# Mutating a minibinder against a Trichoderma tautomerase-like protein

A helical glutamate stands out on the target, a tautomerase cis-CaaD-like domain-containing protein from Trichoderma: the last helix of a 67-residue minibinder gathers around it. All structures and binding changes here are computed predictions, not observations.

Target sequence: MPLYEVQHYIPLSLEERNKFAKEITRIHTREFITPSLFVNVQFTELKEGSSFIAGEEEKTNRVIAFLRGGPRTREQFVDVTKQVKKAWDEIMNEGKAVWGERQLSLVGVIDGLAGGLEHDFVAPEAGKDVAWLKNHKSDFQKLASEGNNLFVGILQEMQNREDLVAKLQQD

Starting binder: ELDEYRRLSIAEREAAYLAAQSDPEFRAFAARVEASGGLDSRYLGDPTVVYEDFLIRRQRERERAAQ

Predicted starting complex, target first:
């Protein structure tokens, strides 16, 4: 958790999808200081007749993000939407804001996701990530020792990612 | 410096990262990253994120030195 769903008409190469997913992950994890393991990005290709604006078919693209509820602010959510839009323009449109088929016409955030189960872990409320990470560290270590590379990755972040380490050390 | 870097475009961050190759402090930091596993989930496989972490570390060090 979160989930960023990229609903797109234009075909996106694997290279473009990789770059956008990584940029979304950077934006989210740096804004909220959370592990990258739990940032999900999904690409859903839209077919003709899928998108209508003002009652007319408009073949535009959008991103809808589903985020945990908690003490995050409207200003933080707006900043994330602006950064996601900028990233789309940079990756897909050579840095230009465009209209029509290559446009990202909507970037929305839905907060208040009441709960989630992710890799068999019950997700914490937003803002309770530090305590949750500490509480589950031994579980992550066990999974990593069993060869699960996702949990090798989260342990590396908890040990070495500068912003997350700083937050984990505040208690 | 960190705030300025975060506002840069993707291309501008790449340029800043390439320019940082001439900075001995960053080269030492990058060598430690390589020795500790290289580009991994900390860095999303992206060297411009390595440079962002270097700037975070340097800002923290400067803040401590100012106290």

Mutations are always in the binder, and their contact partners belong to the target. Each variant is compared with the baseline, the best design so far.

## I10D/R42Q

I10 rests against target E23, E90 and I91, and R42 against N160. What happens with aspartate and glutamine in their places? The predicted loss is large, and no reliable pose emerges. A carboxylate between target glutamates may be repelled, though R42Q could contribute.

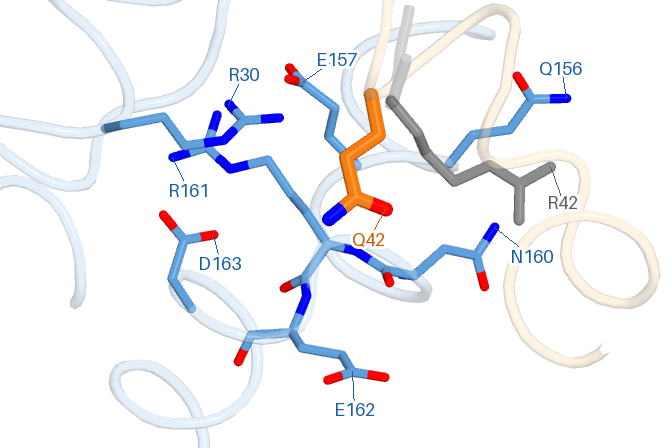
R42Q near target Q156, N160 and R161, with the old side chain gray, the new one orange and target residues blue. In every panel, a dashed line is a polar contact in that particular model; the description keeps to bonds found in a majority of the models.

## L8E/E14A

L8 grazes target K86, while E14 has no stable partner. Do these positions matter? Together the mutations bring a large predicted loss, with no dependable placement. The sparse original contacts do not explain it.

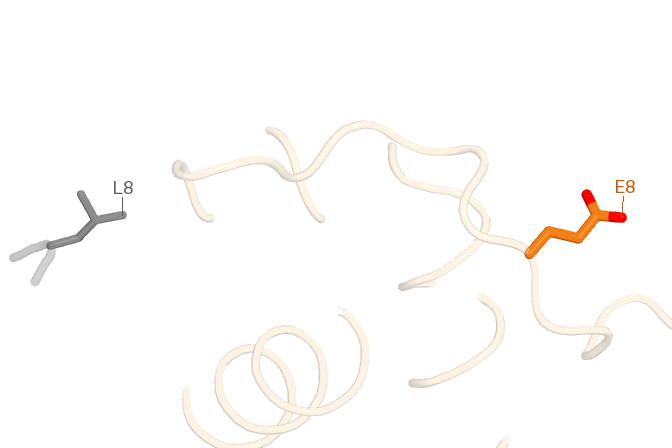
L8E, overlaid on the baseline pose, with no target residue close enough to draw.

## I10L/V49R

I10 also hydrogen-bonds through its backbone to target E90, and V49 leans on R26. How do leucine and arginine fare? A large loss is predicted, and the pose is uncertain. Repulsion between the new arginine and target R26 is one possible cause.

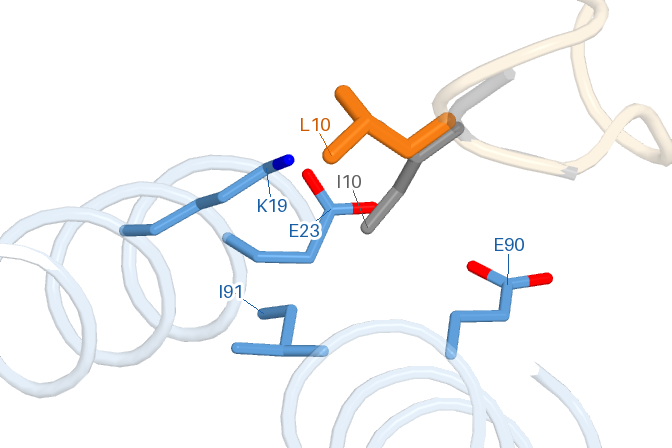
I10L, overlaid on the baseline pose, near target K19, E23, E90 and I91.

## L44F/E52K

Loop residue L44 contacts target K22, T25 and R26, while E52 salt-bridges R26. What follows from enlarging one and reversing the other's charge? The result is a large predicted loss, without a convincing pose. Lysine probably turns attraction to target R26 into repulsion.

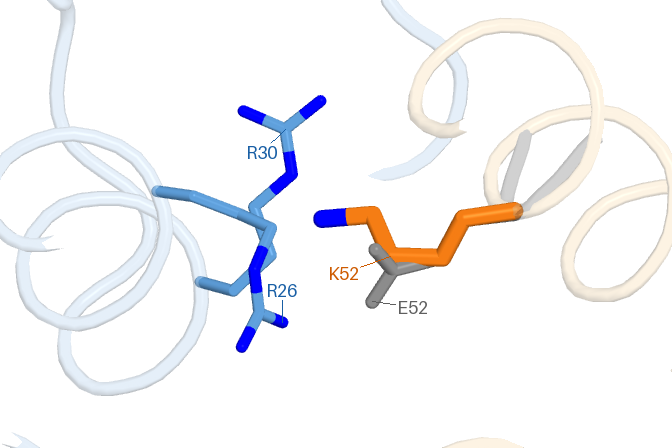
E52K, overlaid on the baseline pose, beside target R26 and R30.

## S36N/L44Q

Binder S36, in helix 3, lacks a stable partner, and L44 lies against target T25 and R26. What do two amides do here? They give a predicted gain and become part of the baseline. Q44 makes no lasting contact, but the backbone of binder residues 36 to 38 now hydrogen-bonds to target Q156 and N160. Those bonds may explain the gain, which neither mutation can claim alone.

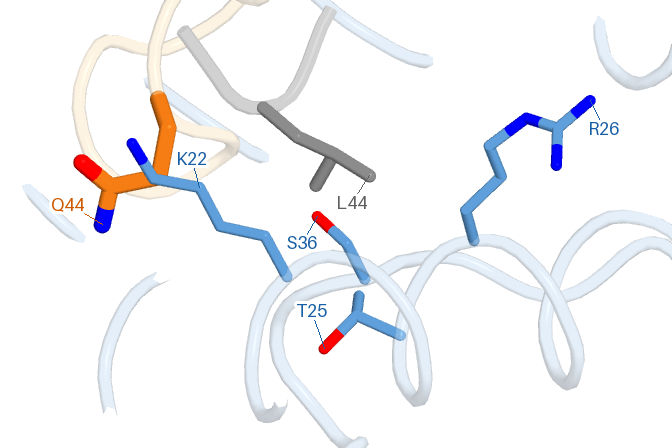
L44Q near target K22, T25, R26 and S36.

## V33A/D40G/V49F/R60A

V33 touches target N160, the D40 and V49 backbones bond to Q156 and R30 respectively, and R60 salt-bridges E162. What if V49 grows and the others shrink? A predicted loss follows. F49 reaches target R26, but A33 and A60 lose contact, and the missing salt bridge may outweigh the added packing.

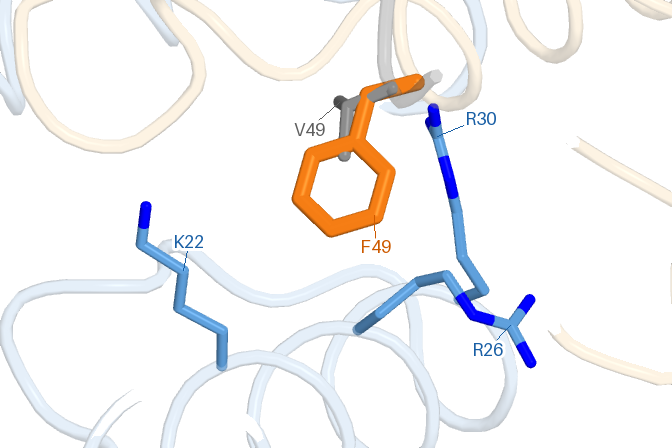
V49F near target K22, R26 and R30.

## E1M/R6Q

E1 has no regular partner, and R6 sits near the like-charged target R30. Does neutralizing both matter? Predicted binding is essentially unchanged, so the baseline stays. Q6 only brushes target R26, R30 and Q83, suggesting that the repulsion costs little.

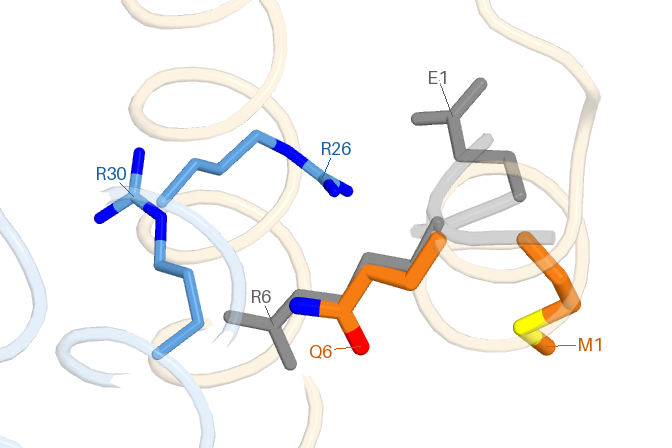
R6Q and E1M, with target R26 and R30.

## R13N/G37Y

R13 salt-bridges target E23, and the G37 backbone bonds to Q156. How are asparagine and tyrosine received? They produce a large predicted loss and no trustworthy pose. Asparagine cannot keep the salt bridge, and tyrosine may strain a loop shape that glycine allows.

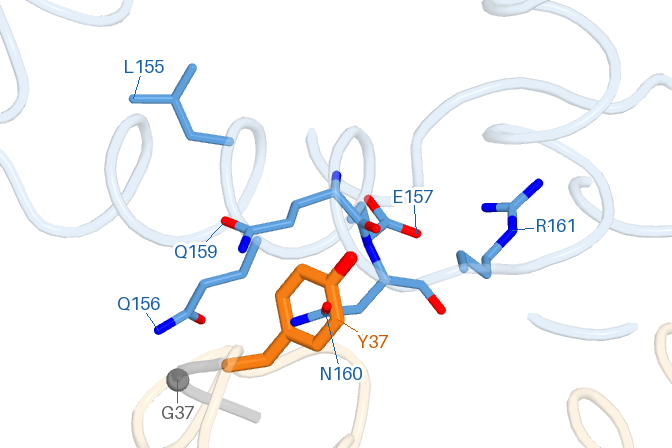
G37Y, overlaid on the baseline pose, near target Q156, Q159 and N160.

## R13P/L39M/R42I/R57G

R13 and R57 pair with target E23 and E162 respectively; L39 touches N160 and R161, and R42 touches N149 and L150. What comes of replacing all four? The model predicts a large loss and cannot place the binder reliably. Both ion pairs are removed, and proline and glycine may destabilize their helices.

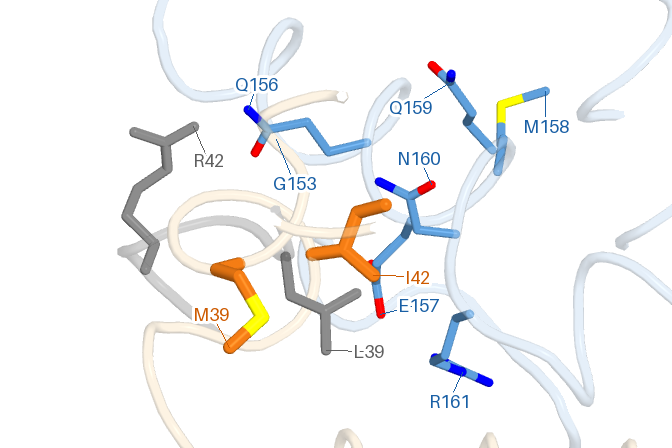
R42I and L39M, overlaid on the baseline pose, near target Q156, N160 and R161.

## I10V/R13H/N36S/D53S

I10 and R13 flank target E23, the N36 backbone bonds to N160, and D53 salt-bridges R30. How do smaller side chains perform? The variant suffers a large predicted loss, its pose unresolved. Giving up the charges at binder positions 13 and 53 is a plausible reason.

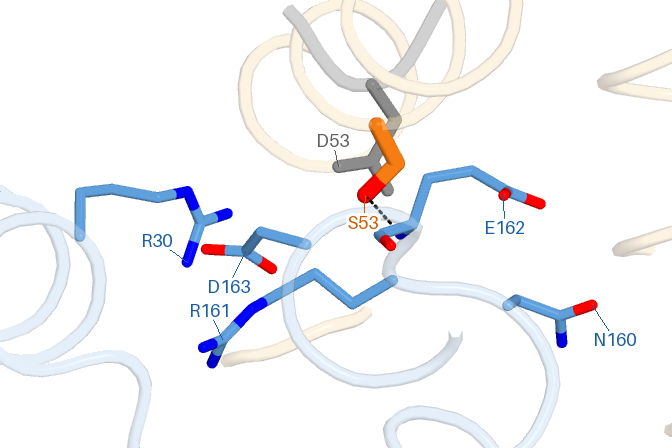
D53S near target R30, R161, E162 and D163.

## V33A/Y43N

V33 meets target N160, and loop residue Y43 meets target S36. What does trimming both do? It causes a large predicted loss. A33 and N43 merely skim target N160 and K22, and binder D40 and R42 shed contacts, so the tyrosine ring may help organize the loop.

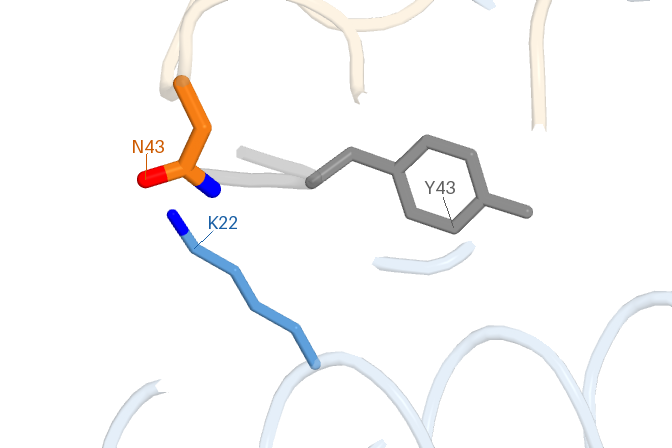
Y43N near target K22, with the old binder overlaid on the new pose.

## S9N/V33A/L39Y/R60H

S9 touches target E90, V33 and L39 touch N160, and R60 pairs with E162. How does this combination compare? It amounts to a predicted loss. N9 keeps its contact and Y39 bonds to the target N160 backbone, but A33 and H60 hardly reach the surface. Losing the salt bridge probably contributes.

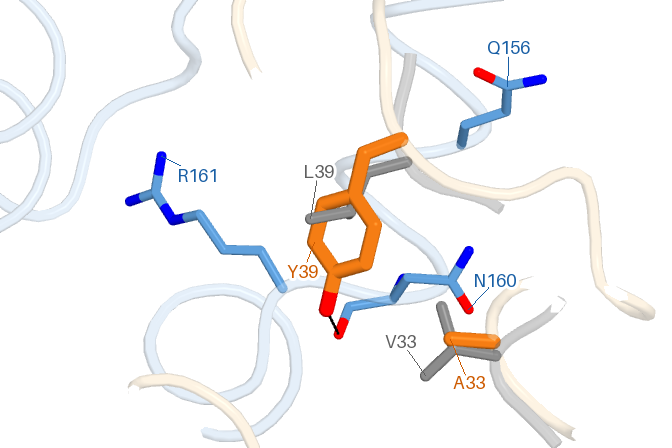
L39Y and V33A near target Q156, N160 and R161.

## F29N/R42S/R57L/R60L

F29 grazes target E162, R57 and R60 salt-bridge it, and R42 contacts N149 and L150. What if the ring and these charges go? A large predicted loss results. L57 still touches target E162, L60 scarcely does, and S42 bonds to target S36. Binder R32 picks up a bridge to E162, apparently too little compensation.

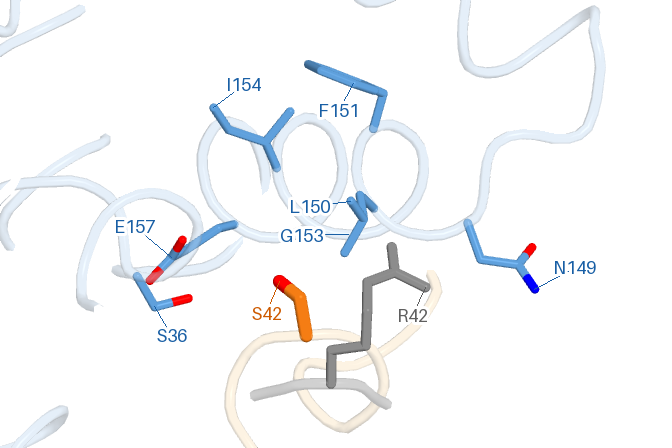
R42S near target S36, N149, L150 and E157.

## Q44L/E52D

Q44 has no steady partner, whereas E52 bridges target R26 and R30. What happens with leucine restored and the acid shortened? The prediction is a loss. L44 finds no partner, D52 bridges only target R30, and binder N36 and G38 lose their bonds to N160. Aspartate may be too short to span both arginines.

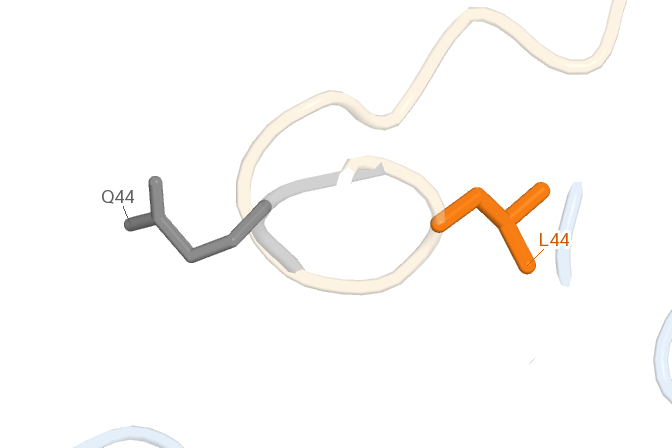
Q44L, with the old binder overlaid on the new pose and no target residue close enough to draw.

## Y5F/R6Q/Q44H/R64A

Y5, Q44 and R64 make no lasting contacts, and R6 lies near target R30. Do these mutations shift anything? They bring a large predicted gain, and all four enter the baseline. H44 nestles against target Q156, N160 and R161, hydrogen-bonding to Q156 and the N160 backbone, while binder Y43 gains a bond to target T29. F5, Q6 and A64 touch little or nothing, so histidine's polar ring seems the likeliest contributor, though no variant isolates it.

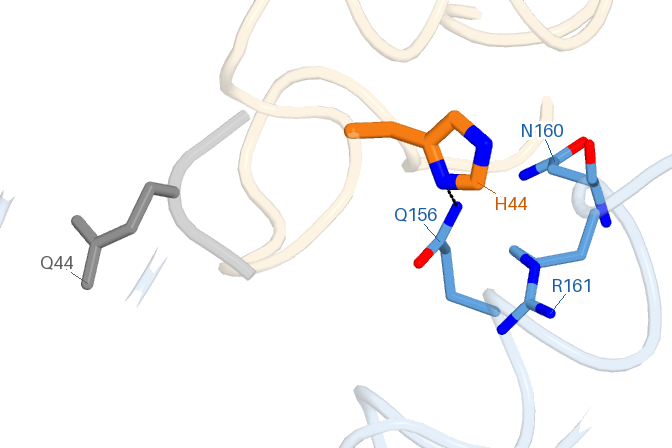
Q44H near target Q156, N160 and R161, with the old binder overlaid on the new pose.

## V49Q/R60T

The V49 backbone bonds to target R30, and R60 contacts E162 and A166. How do neutral polar replacements fare? They lead to a large predicted loss. Q49 touches target R26 and bonds to R30, but T60 loses contact and binder Y43 leaves target T29. The missing salt bridge is again a likely factor.

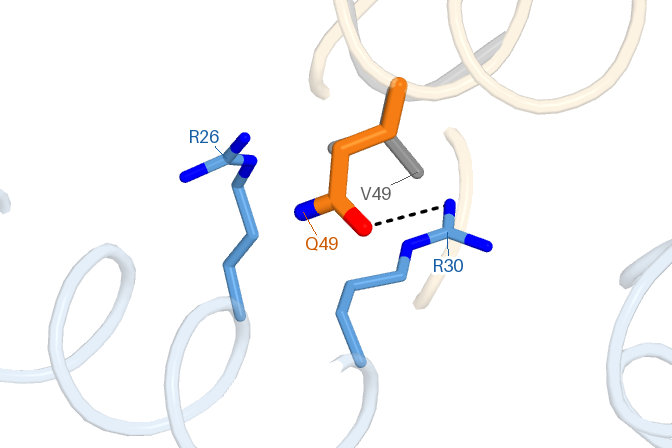
V49Q beside target R26 and R30.

## What the target wants from a binder

The best design carries Y5F/R6Q/S36N/L44H/R64A, a large predicted gain over the start.

Final binder: ELDEFQRLSIAEREAAYLAAQSDPEFRAFAARVEANGGLDSRYHGDPTVVYEDFLIRRQREREAAAQ

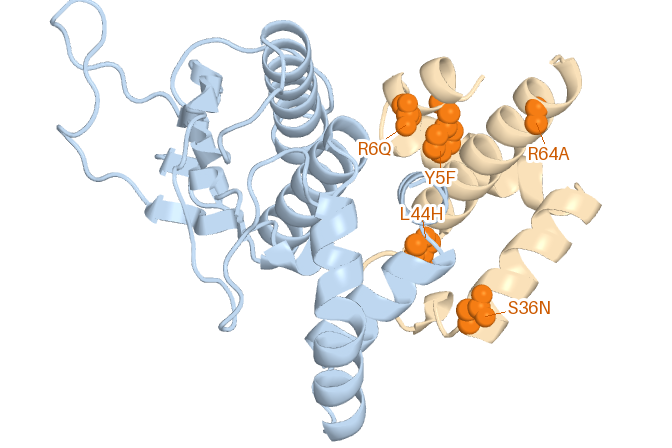
The final complex, with the target pale blue, the binder pale orange and side chains that differ from the start as orange spheres.

The predictions favor complementary charges along binder helix 4: glutamate at 52 and aspartate at 53 facing the target's R26 and R30 patch, and arginines at 57 and 60 facing target E162. Every variant replacing R60 shows a predicted loss, though always alongside other mutations. On helix 2, they favor isoleucine at 10 against target E90 and I91, and arginine at 13 for target E23.

Between these helices, the favored residues are valine at 33 and asparagine at 36 by target N160, tyrosine at 43 on target T29, and histidine at 44 against target Q156, N160 and R161. The predictions disfavor combinations that remove or reverse paired charges, shrink V33 or Y43, add bulk at G37, or put proline or glycine into the contacting helices.